Q: The target is a hemerythrin-like domain-containing protein from Sorangium, possibly just one domain of it.

Target sequence: MKATQLLKGQHREAERLFDLALSTTGDVRGATDELTKHLLAHMLAEQVVLFPELLAIEPDLIGGACEEHTVTRFEIRRVVGTAPEDPSFKARLATLRELVTRHAEEEERDLLPRIEAELTEDTNERLGRQMLELFEALVAHSRRHHASSHAPLRTARAA

Starting minibinder: MSDEEIEKLQKYRKKSEEGDDDEDFFDALLRLSWTNPEVVQKFARKIIKGAREKKDDEDDKEEEEE

Predicted starting complex, target first:
């Protein structure tokens, strides 16, 4: 899977997770947690794997994306720190949605075509595999509350 | 760039694995990716490789020698 295909798919899933978090009346915390894990893992895969490959080619575009990731991360912290019953919760979540939607639209319009044009298909697919591996590792790391108890403690505790 | 920063990342990762303070781990990675891309790229490879070796280590310890 190409990095460009992976990113589009993750942008679509983010939209679905926003719709769920904004419309649910039951487990708002669970829906919000799934959303924020997705966003953080998505941004990390971009900054850690993808952006270093593009920094020399598009330094202003990557710099702007990193600044938008920083602002997005702060709004994530504000959302996570707000009780769902707080009157500001939905406004903070809506603000987060606006930041993410605008950023995703700019990436799909400006960045993804540059990746397709400047990188070989083999490179685009290699980056996609590396990004997916990191993304899944981060999400699995965060999901251990669900997957729970049978994690092998022997090697993981060798700190 | 320093061994101390790498050590802090490893501590934040460990806390995050225990279900605490994912934000500290993600914050450190996002900040360092802008200022120290080599360190973060190296750490990302360790995260991916560590997840794979963790599974392989369990199998290897069960059947393997040295």
């Amino acid at each position: 899977m190409k990095a460009t295909q992976l990113l589009k798919g993750q942008h679509r899933e983010a939209e679905r997770l926003f719709d769920l978090a904004l419309s649910t009346t039951g487990d708002v915390r669970g829906a919000t947690d799934e959303l924020t894990k997705h966003l953080l893992a998505h941004m990390l895969a971009e900054q850690v794997v993808l952006f270093p490959e593009l920094l020399a080619i598009e330094p202003d575009l990557i710099g702007g994306a990193c600044e938008e990731h920083t602002v997005t991360r702060f709004e994530i912290r504000r959302v996570v720190g707000t009780a769902p019953e707080d009157p500001s919760f939905k406004a903070r979540l809506a603000t987060l949605r606006e930041l993410v939607t605008r950023h995703a639209e700019e990436e799909e319009r400006d960045l993804l075509p540059r990746i397709e044009a400047e990188l070989t298909e083999d490179t685009n697919e290699r980056l996609g595999r590396q990004m997916l591996e990191l993304f899944e590792a981060l999400v699995a790391h965060s999901r251990r509350h669900h997957a729970s108890s049978h994690a092998p403690l022997r090697t993981a505790r060798a700190a | 760039m320093s061994d101390e920063e790498i050590e802090k990342l490893q501590k934040y990762r460990k806390k995050s694995e225990e279900g605490d303070d994912d934000e500290d781990f993600f914050d450190a990675l996002l900040r360092l990716s802008w200022t120290n891309p080599e360190v973060v790229q190296k750490f990302a490879r360790k995260i991916i490789k560590g997840a794979r070796e963790k599974k392989d280590d369990e199998d290897d310890k069960e059947e393997e020698e040295e």

A: All structures and binding outcomes here are predictions, with no measurements behind them.

Q: Would Ser16→Tyr/Asp22→Leu hurt the binder's grip on the target?

A: No, predicted binding holds steady, so the starting sequence remains the working design. In the binder's first helix, Tyr16 packs on target His141 and hydrogen-bonds to it through the backbone. In the second, Leu22 trades a hydrogen bond to target Ser142 for packing there and on Lys37. Gains and losses may cancel.

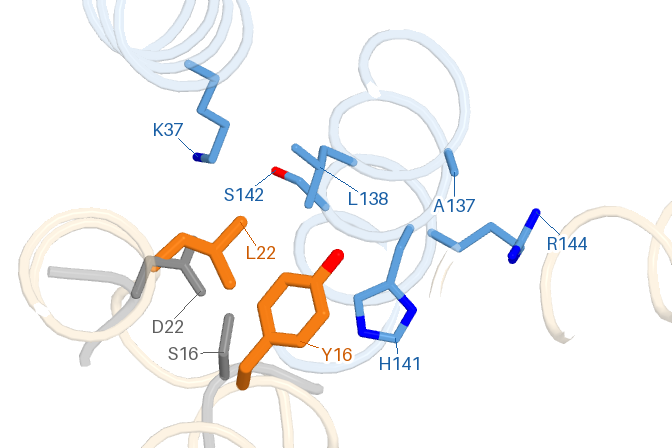
Ser16→Tyr/Asp22→Leu near target Lys37, His141 and Ser142, with old side chains gray, new ones orange and target residues blue. Here and below, any dashes link polar atoms that lie close in one sampled model; the description keeps to bonds found in a majority of the models.

Q: Does Asp20→Gly/Trp34→Pro improve on the working design?

A: Yes, predicted binding improves greatly, and both swaps are kept. Loop position 20 has no steady contact either way. Trp34, in the second helix, packs on target Gly63 and Cys66, whereas proline only grazes Gln47 and Cys66. Binder Phe26 gains packing on target His141. Losing the bulky ring or loosening the loop may let the helix settle better, but neither swap can be credited alone.

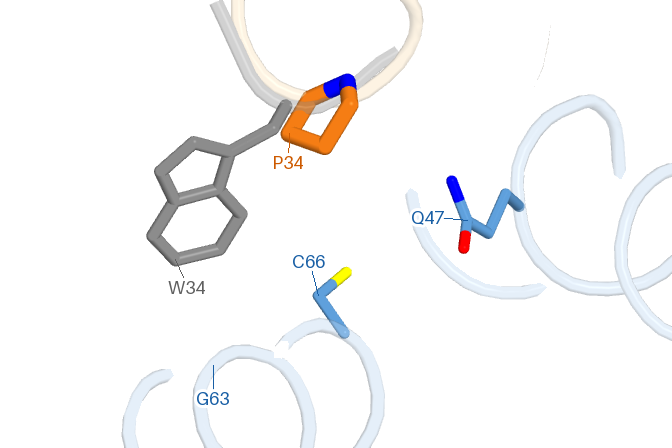
Trp34→Pro near target Gln47, Gly63 and Cys66.

Q: Is Ser16→Leu/Glu17→Met an upgrade?

A: No, a predicted downgrade. Both new side chains pack on target His141, but Ser16's hydrogen bond to it disappears, as does position 17's backbone bond to target His145. Binder Asp22, Phe26 and Lys54 lose packing too. Greasy contact seems a poor substitute for those bonds.

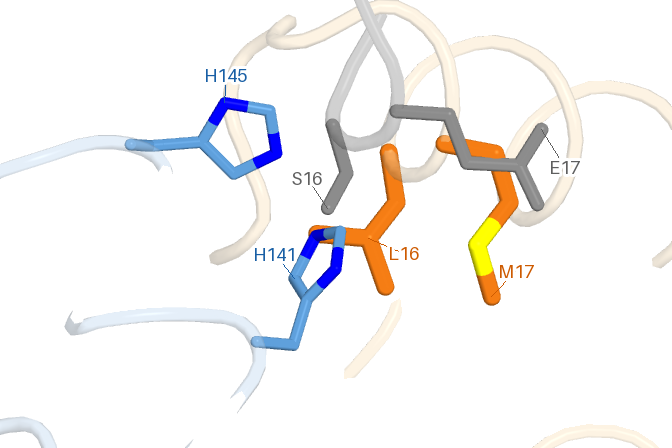
Ser16→Leu/Glu17→Met beside target His141 and His145.

Q: With Glu18→Gln/Arg31→Phe, would binding suffer?

A: Yes, it is predicted to suffer. In the first helix, position 18 loses a faint touch on target His145. In the second, phenylalanine removes a like-charge pairing with target Arg73 but hardly reaches that residue. Relieving repulsion should help, so the contacts don't explain the decline.

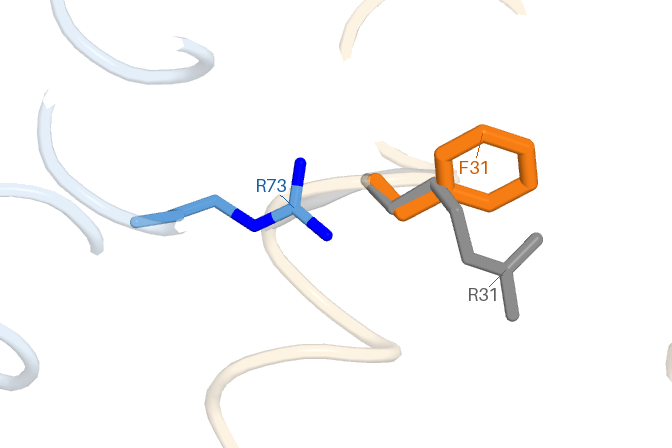
Arg31→Phe near target Arg73.

Q: Would Ser16→Leu/Lys54→Val weaken the grip?

A: Yes, the modelled grip weakens. Valine, in the third helix, packs on target Arg144 as lysine does. Leu16 again replaces the hydrogen bond to target His141 with packing. That shared loss makes it the likelier culprit, though it is not tested alone.

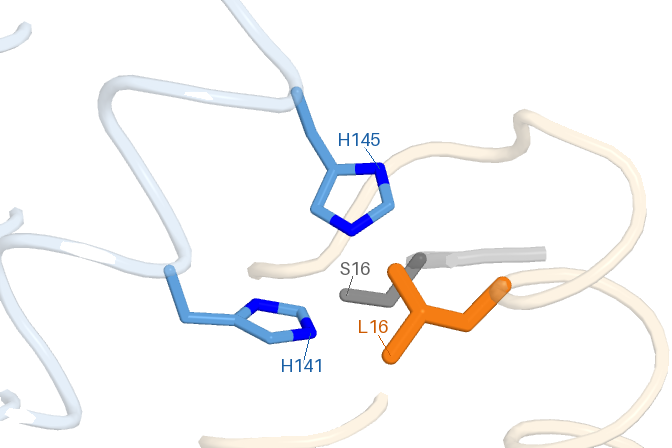
Ser16→Leu beside target His141 and His145.

Q: Does Leu30→Lys/Ile48→Arg bind better than the working design?

A: No, predicted binding falls sharply, with no reliable placement on the target. Leu30, in the second helix, normally nestles against target Met43, Leu44, Gln47 and Arg73, while Ile48, in the third, rests on Glu133 and Leu134. Putting charges into these partly hydrophobic sites is probably costly, especially beside the positive Arg73.

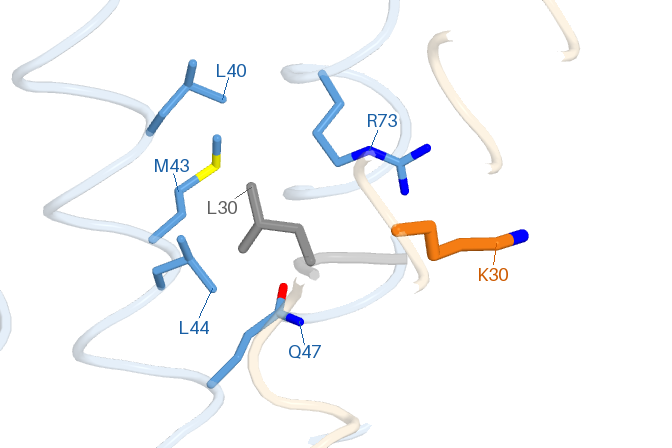
Leu30→Lys, overlaid on the earlier design's pose, near target Met43, Leu44, Gln47 and Arg73.

Q: Is Arg31→Glu/Ala51→Glu an upgrade?

A: No, more of a sidegrade in the predictions, and it is not kept. Glu31 turns repulsion with target Arg73 into a salt bridge. In the third helix, Glu51 extends alanine's packing on target Ala137 to Ala140 and His141, and pairs with Arg144. Exposed salt bridges may barely repay the cost of shedding water.

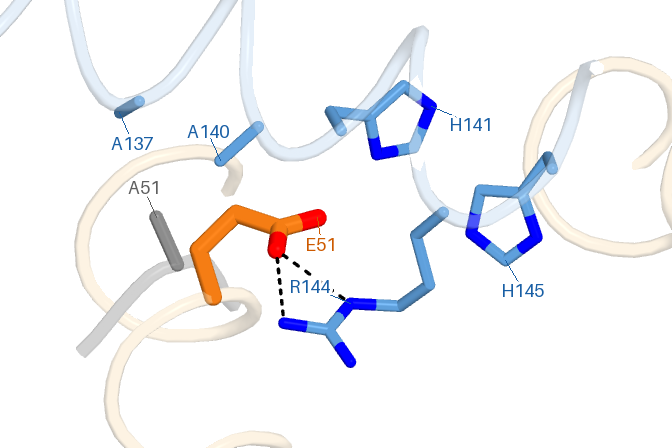
Ala51→Glu near target Ala137, Ala140, His141 and Arg144.

Q: If Leu30→Phe/Arg52→Met were made, would binding suffer?

A: Yes, computed binding drops. Phe30 keeps leucine's packing partners but loses the backbone hydrogen bond to target Gln47. Met52, in the third helix, gives up the salt bridge to target Glu133. The binder shifts, gaining contact with target Val48 while Asp22 leaves target Ser142. The ring may be too bulky, though the lost bridge could also matter.

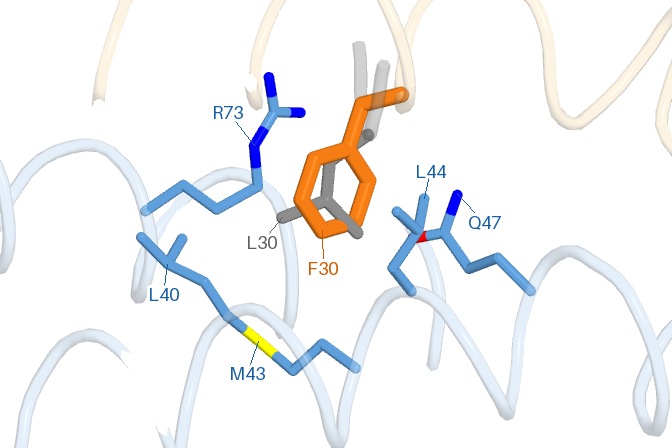
Leu30→Phe among target Met43, Leu44, Gln47 and Arg73.

Q: Would Phe26→Gln/Val40→Ile hurt the grip?

A: Yes, severely in the prediction, which finds no convincing bound arrangement. Phe26, in the second helix, spans target Lys37, Leu40, Leu44, Leu138 and His141, while Val40, in the third, only brushes Val48. Putting a polar amide on that leucine-rich patch is the more plausible cause.

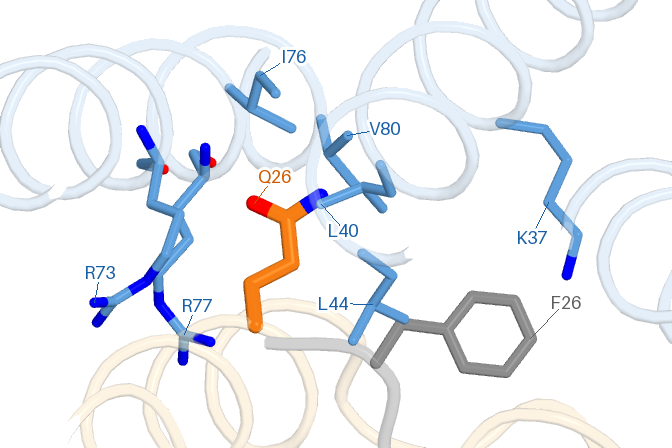
Phe26→Gln, overlaid on the earlier design's pose, near target Lys37, Leu40 and Leu44.

Q: Does Ile47→Val/Lys54→Ala improve binding?

A: Yes, predicted binding improves, and this becomes the working design. Both third-helix positions keep their partners: Val47 packs on target Ala137 and Leu138, and Ala54 on Arg144. Smaller side chains may fit more comfortably, but the unchanged contacts don't settle why. Removing lysine's charge is a doubtful explanation by itself, since the Val54 variant does that too.

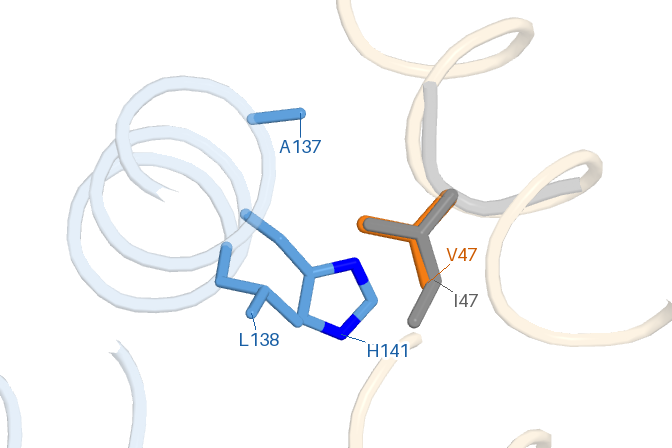
Ile47→Val beside target Ala137, Leu138 and His141.

Q: Is Glu17→Tyr/Leu30→Phe an upgrade?

A: No, a large predicted downgrade, leaving the binder's position uncertain. Glu17 normally packs on target His145 and bonds to it through the backbone. Leu30 normally fills the site around target Met43 and Leu44. Another decline with Phe30 suggests crowding there, although Tyr17 may contribute.

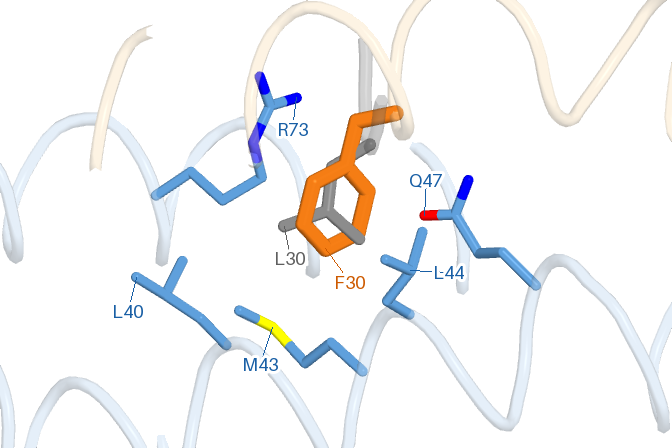
Leu30→Phe near target Met43, Leu44, Gln47 and Arg73.

Q: With Glu23→Asp/Leu30→Met, would binding suffer?

A: Yes, it is expected to. The shorter Asp23, in the second helix, loses packing on target Val80 and only skims Leu40 and Arg77. Met30 keeps leucine's contacts and also reaches target His69. Either the shortened reach at 23 or methionine's greater flexibility could be responsible.

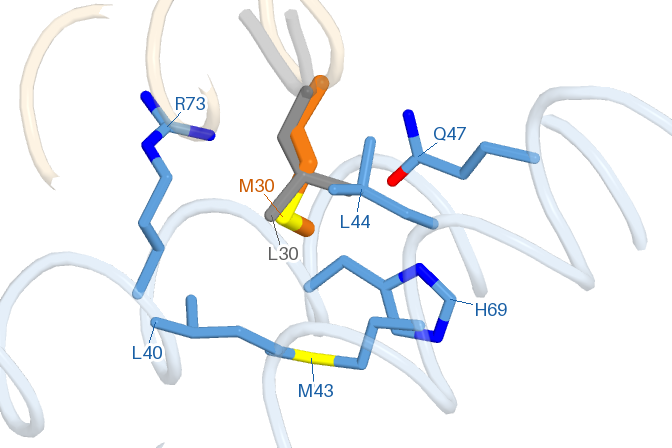
Leu30→Met near target Met43, Leu44, Gln47, His69 and Arg73.

Q: Would Glu7→Lys/Asp22→Ser hurt the grip?

A: No, it strengthens the predicted grip, and both swaps carry forward. Position 7, in the first helix, makes no steady contact either way. Ser22 keeps packing on target Ser142 but gives up aspartate's hydrogen bond there and its salt bridge to Lys37. Binder Val47 gains contact with target His141. A small, neutral residue may sit more easily here, but the contacts offer no clear explanation.

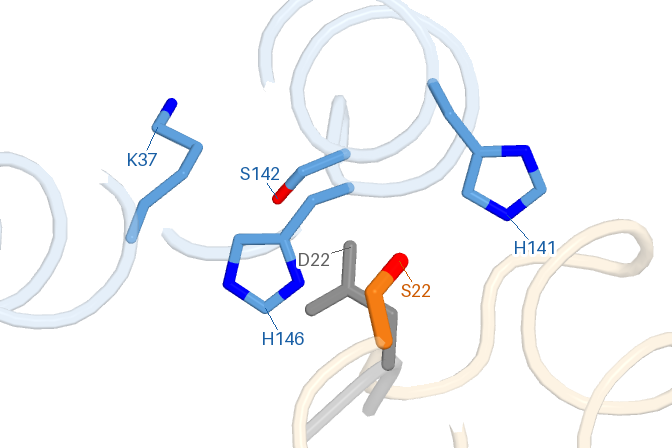
Asp22→Ser near target Lys37, His141 and Ser142.

Q: Does Asp21→His/Arg52→Ile improve on the working design?

A: No, predicted binding declines steeply, and no trustworthy complex emerges. Asp21 sits in a loop without steady target contact, while isoleucine cannot reproduce Arg52's salt bridge to target Glu133. Both variants lacking that arginine fare worse, suggesting the bridge matters, though a disturbed loop is also possible.

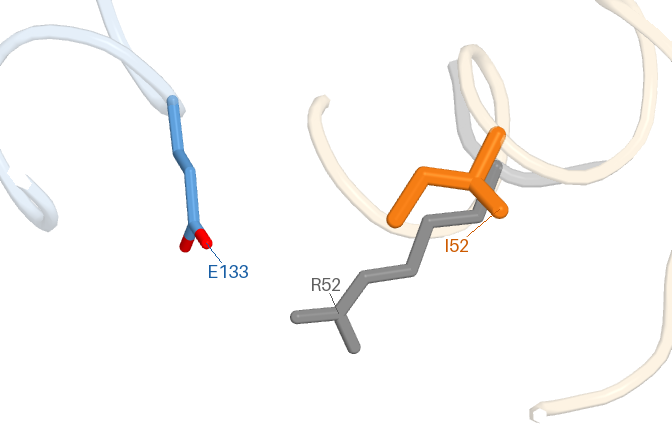
Arg52→Ile beside target Glu133.

Q: Is Glu17→Leu/Glu23→Phe an upgrade?

A: Yes, a predicted upgrade, and the new working design. Leu17 keeps the packing on target His141 and His145 and, unlike the earlier Met17, the backbone bond to His145. Phe23 retains target Leu40 and exchanges Val80 for Ile76 and Arg77. Binder Ser22 now hydrogen-bonds to target Ser142. An aromatic ring plausibly suits this largely hydrophobic patch better than a carboxylate, though Leu17 may share the credit.

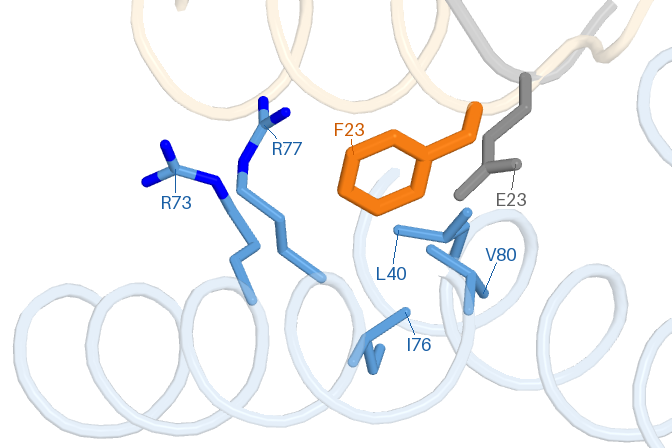
Glu23→Phe among target Leu40, Ile76, Arg77 and Val80.

Q: If Met1→Ser/Glu53→Tyr were made, would binding suffer?

A: No, it should hold steady by the prediction, and the working design stays. Neither the binder's first residue nor position 53, in the third helix, makes steady target contact before or after. Binder Leu17 loses its backbone bond to target His145 at no evident cost, so that bond alone seems dispensable.

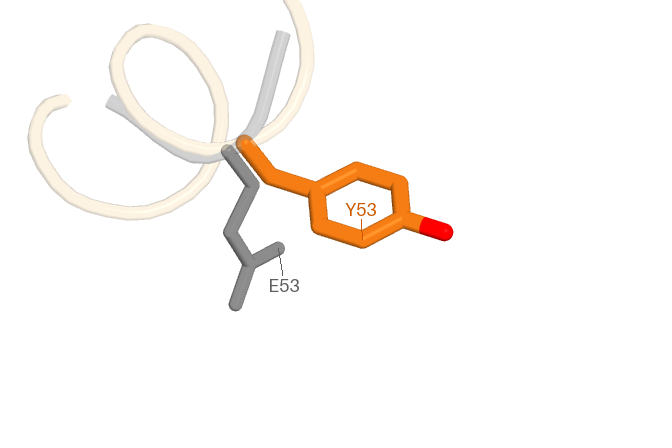
Glu53→Tyr, with no target residue close enough to be drawn.

Q: Would Val40→Gly/Gly50→Tyr hurt the grip?

A: Yes, the predicted grip is far weaker. Position 40 still only brushes target Val48, and position 50 trades a faint touch on Arg144 for one on His141. Those contacts explain little. Both swaps lie in the third helix, which glycine could destabilize and a bulky tyrosine could crowd.

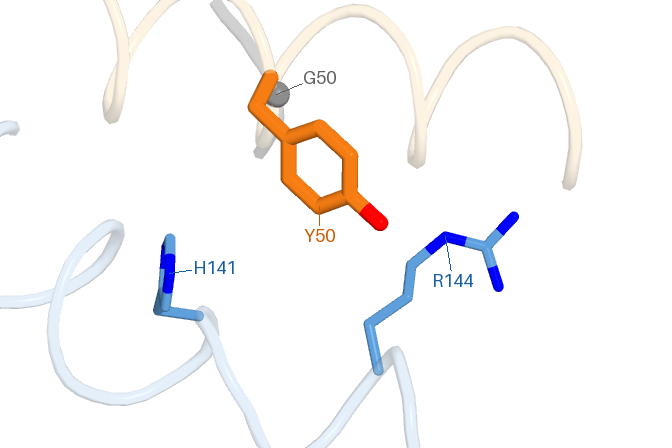
Gly50→Tyr near target His141 and Arg144.

Q: Does Phe26→Met/Leu29→Met improve binding?

A: No, computed binding declines. Met29, in the second helix, packs on target Leu44 as leucine does. Met26 stays on the target's leucine patch and adds Lys37 and Ala41, but loses His141. The binder's bonds to target Arg77, Ser142 and His145 from Asp24, Ser22 and Leu17 also go. A flexible chain may seat the helix less firmly than a flat ring.

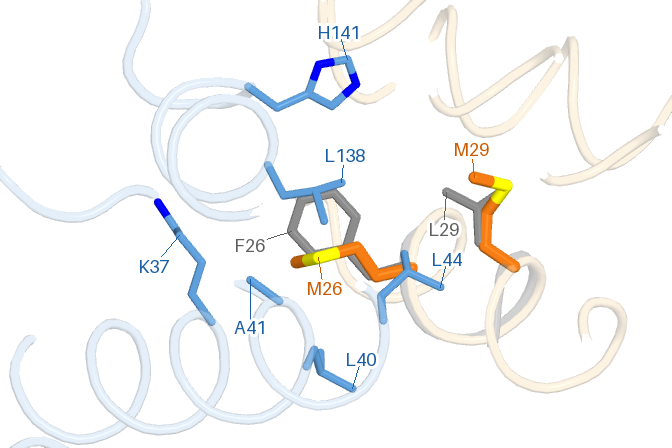
Phe26→Met/Leu29→Met near target Leu40, Leu44, Leu138 and His141.

Q: Is Phe26→Met/Ala51→Asp an upgrade?

A: No, a predicted downgrade. Met26 packs on target Leu40, Ala41 and Leu44 but misses Leu138 and His141. Asp51 packs on target Ala137 like alanine, without the bridge to Arg144 that the longer glutamate makes. Both Met26 variants lose His141 contact and decline, which points toward the missing ring.

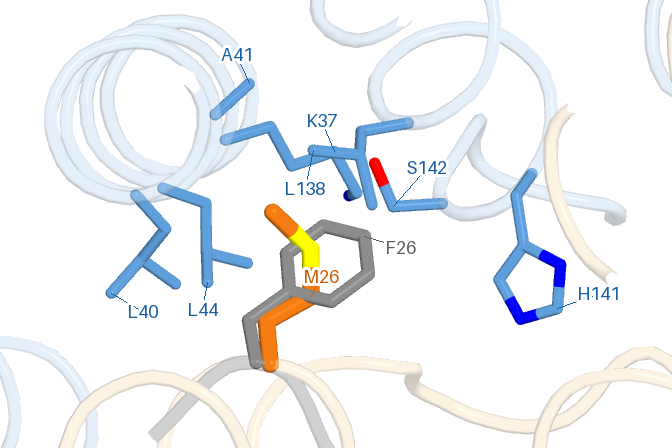
Phe26→Met near target Leu40, Ala41, Leu44, Leu138 and His141.

Q: Which design comes out best overall?

A: The one carrying Glu7→Lys/Glu17→Leu/Asp20→Gly/Asp22→Ser/Glu23→Phe/Trp34→Pro/Ile47→Val/Lys54→Ala. It is predicted to bind far better than the start, with a confidently modelled interface.

Final sequence: MSDEEIKKLQKYRKKSLEGGDSFDFFDALLRLSPTNPEVVQKFARKVIKGAREAKDDEDDKEEEEE

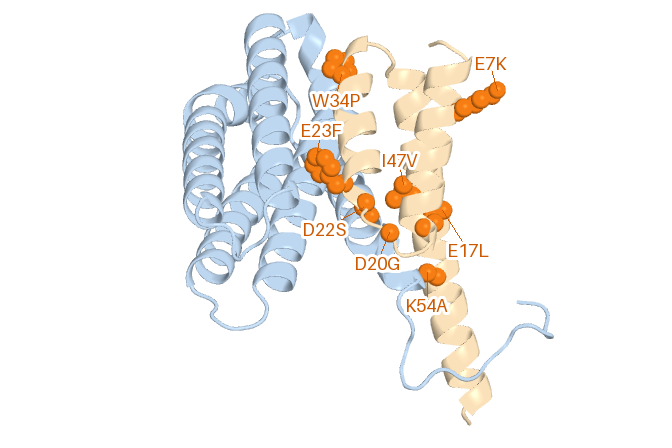
The whole final complex, with the target pale blue, the binder pale orange and side chains that differ from the start as orange spheres.

Q: What does this target want from a binder?

A: The predictions favor a hydrophobic face on the binder's second helix: Phe26 across target Leu40, Leu44, Leu138 and His141, Leu29 and Leu30 around target Met43 and Leu44, and Phe23 on target Leu40 and Ile76. On the third helix, they favor compact nonpolar Val47, Ala51 and Ala54 along the target's Ala137 to Arg144 stretch, with Ile48 on target Leu134.

Around that core, the favored design pairs binder Arg52 with target Glu133, and binder Asp24 and Asp27 with the target's Arg73/Arg77 patch. Its Ser16, Ser22 and Ser33 hydrogen-bond to target His141, Ser142 and Gln47 respectively. Binder Gly20 and Pro34 come with the largest predicted gain despite little direct contact.

The predictions argue against polar or charged residues at binder positions 26, 30 and 48, methionine at 26, phenylalanine or methionine at 30, leucine at 16, and giving up Arg52. Because the swaps come in pairs, each preference is an inference, and extra contacts alone do not guarantee better predicted binding.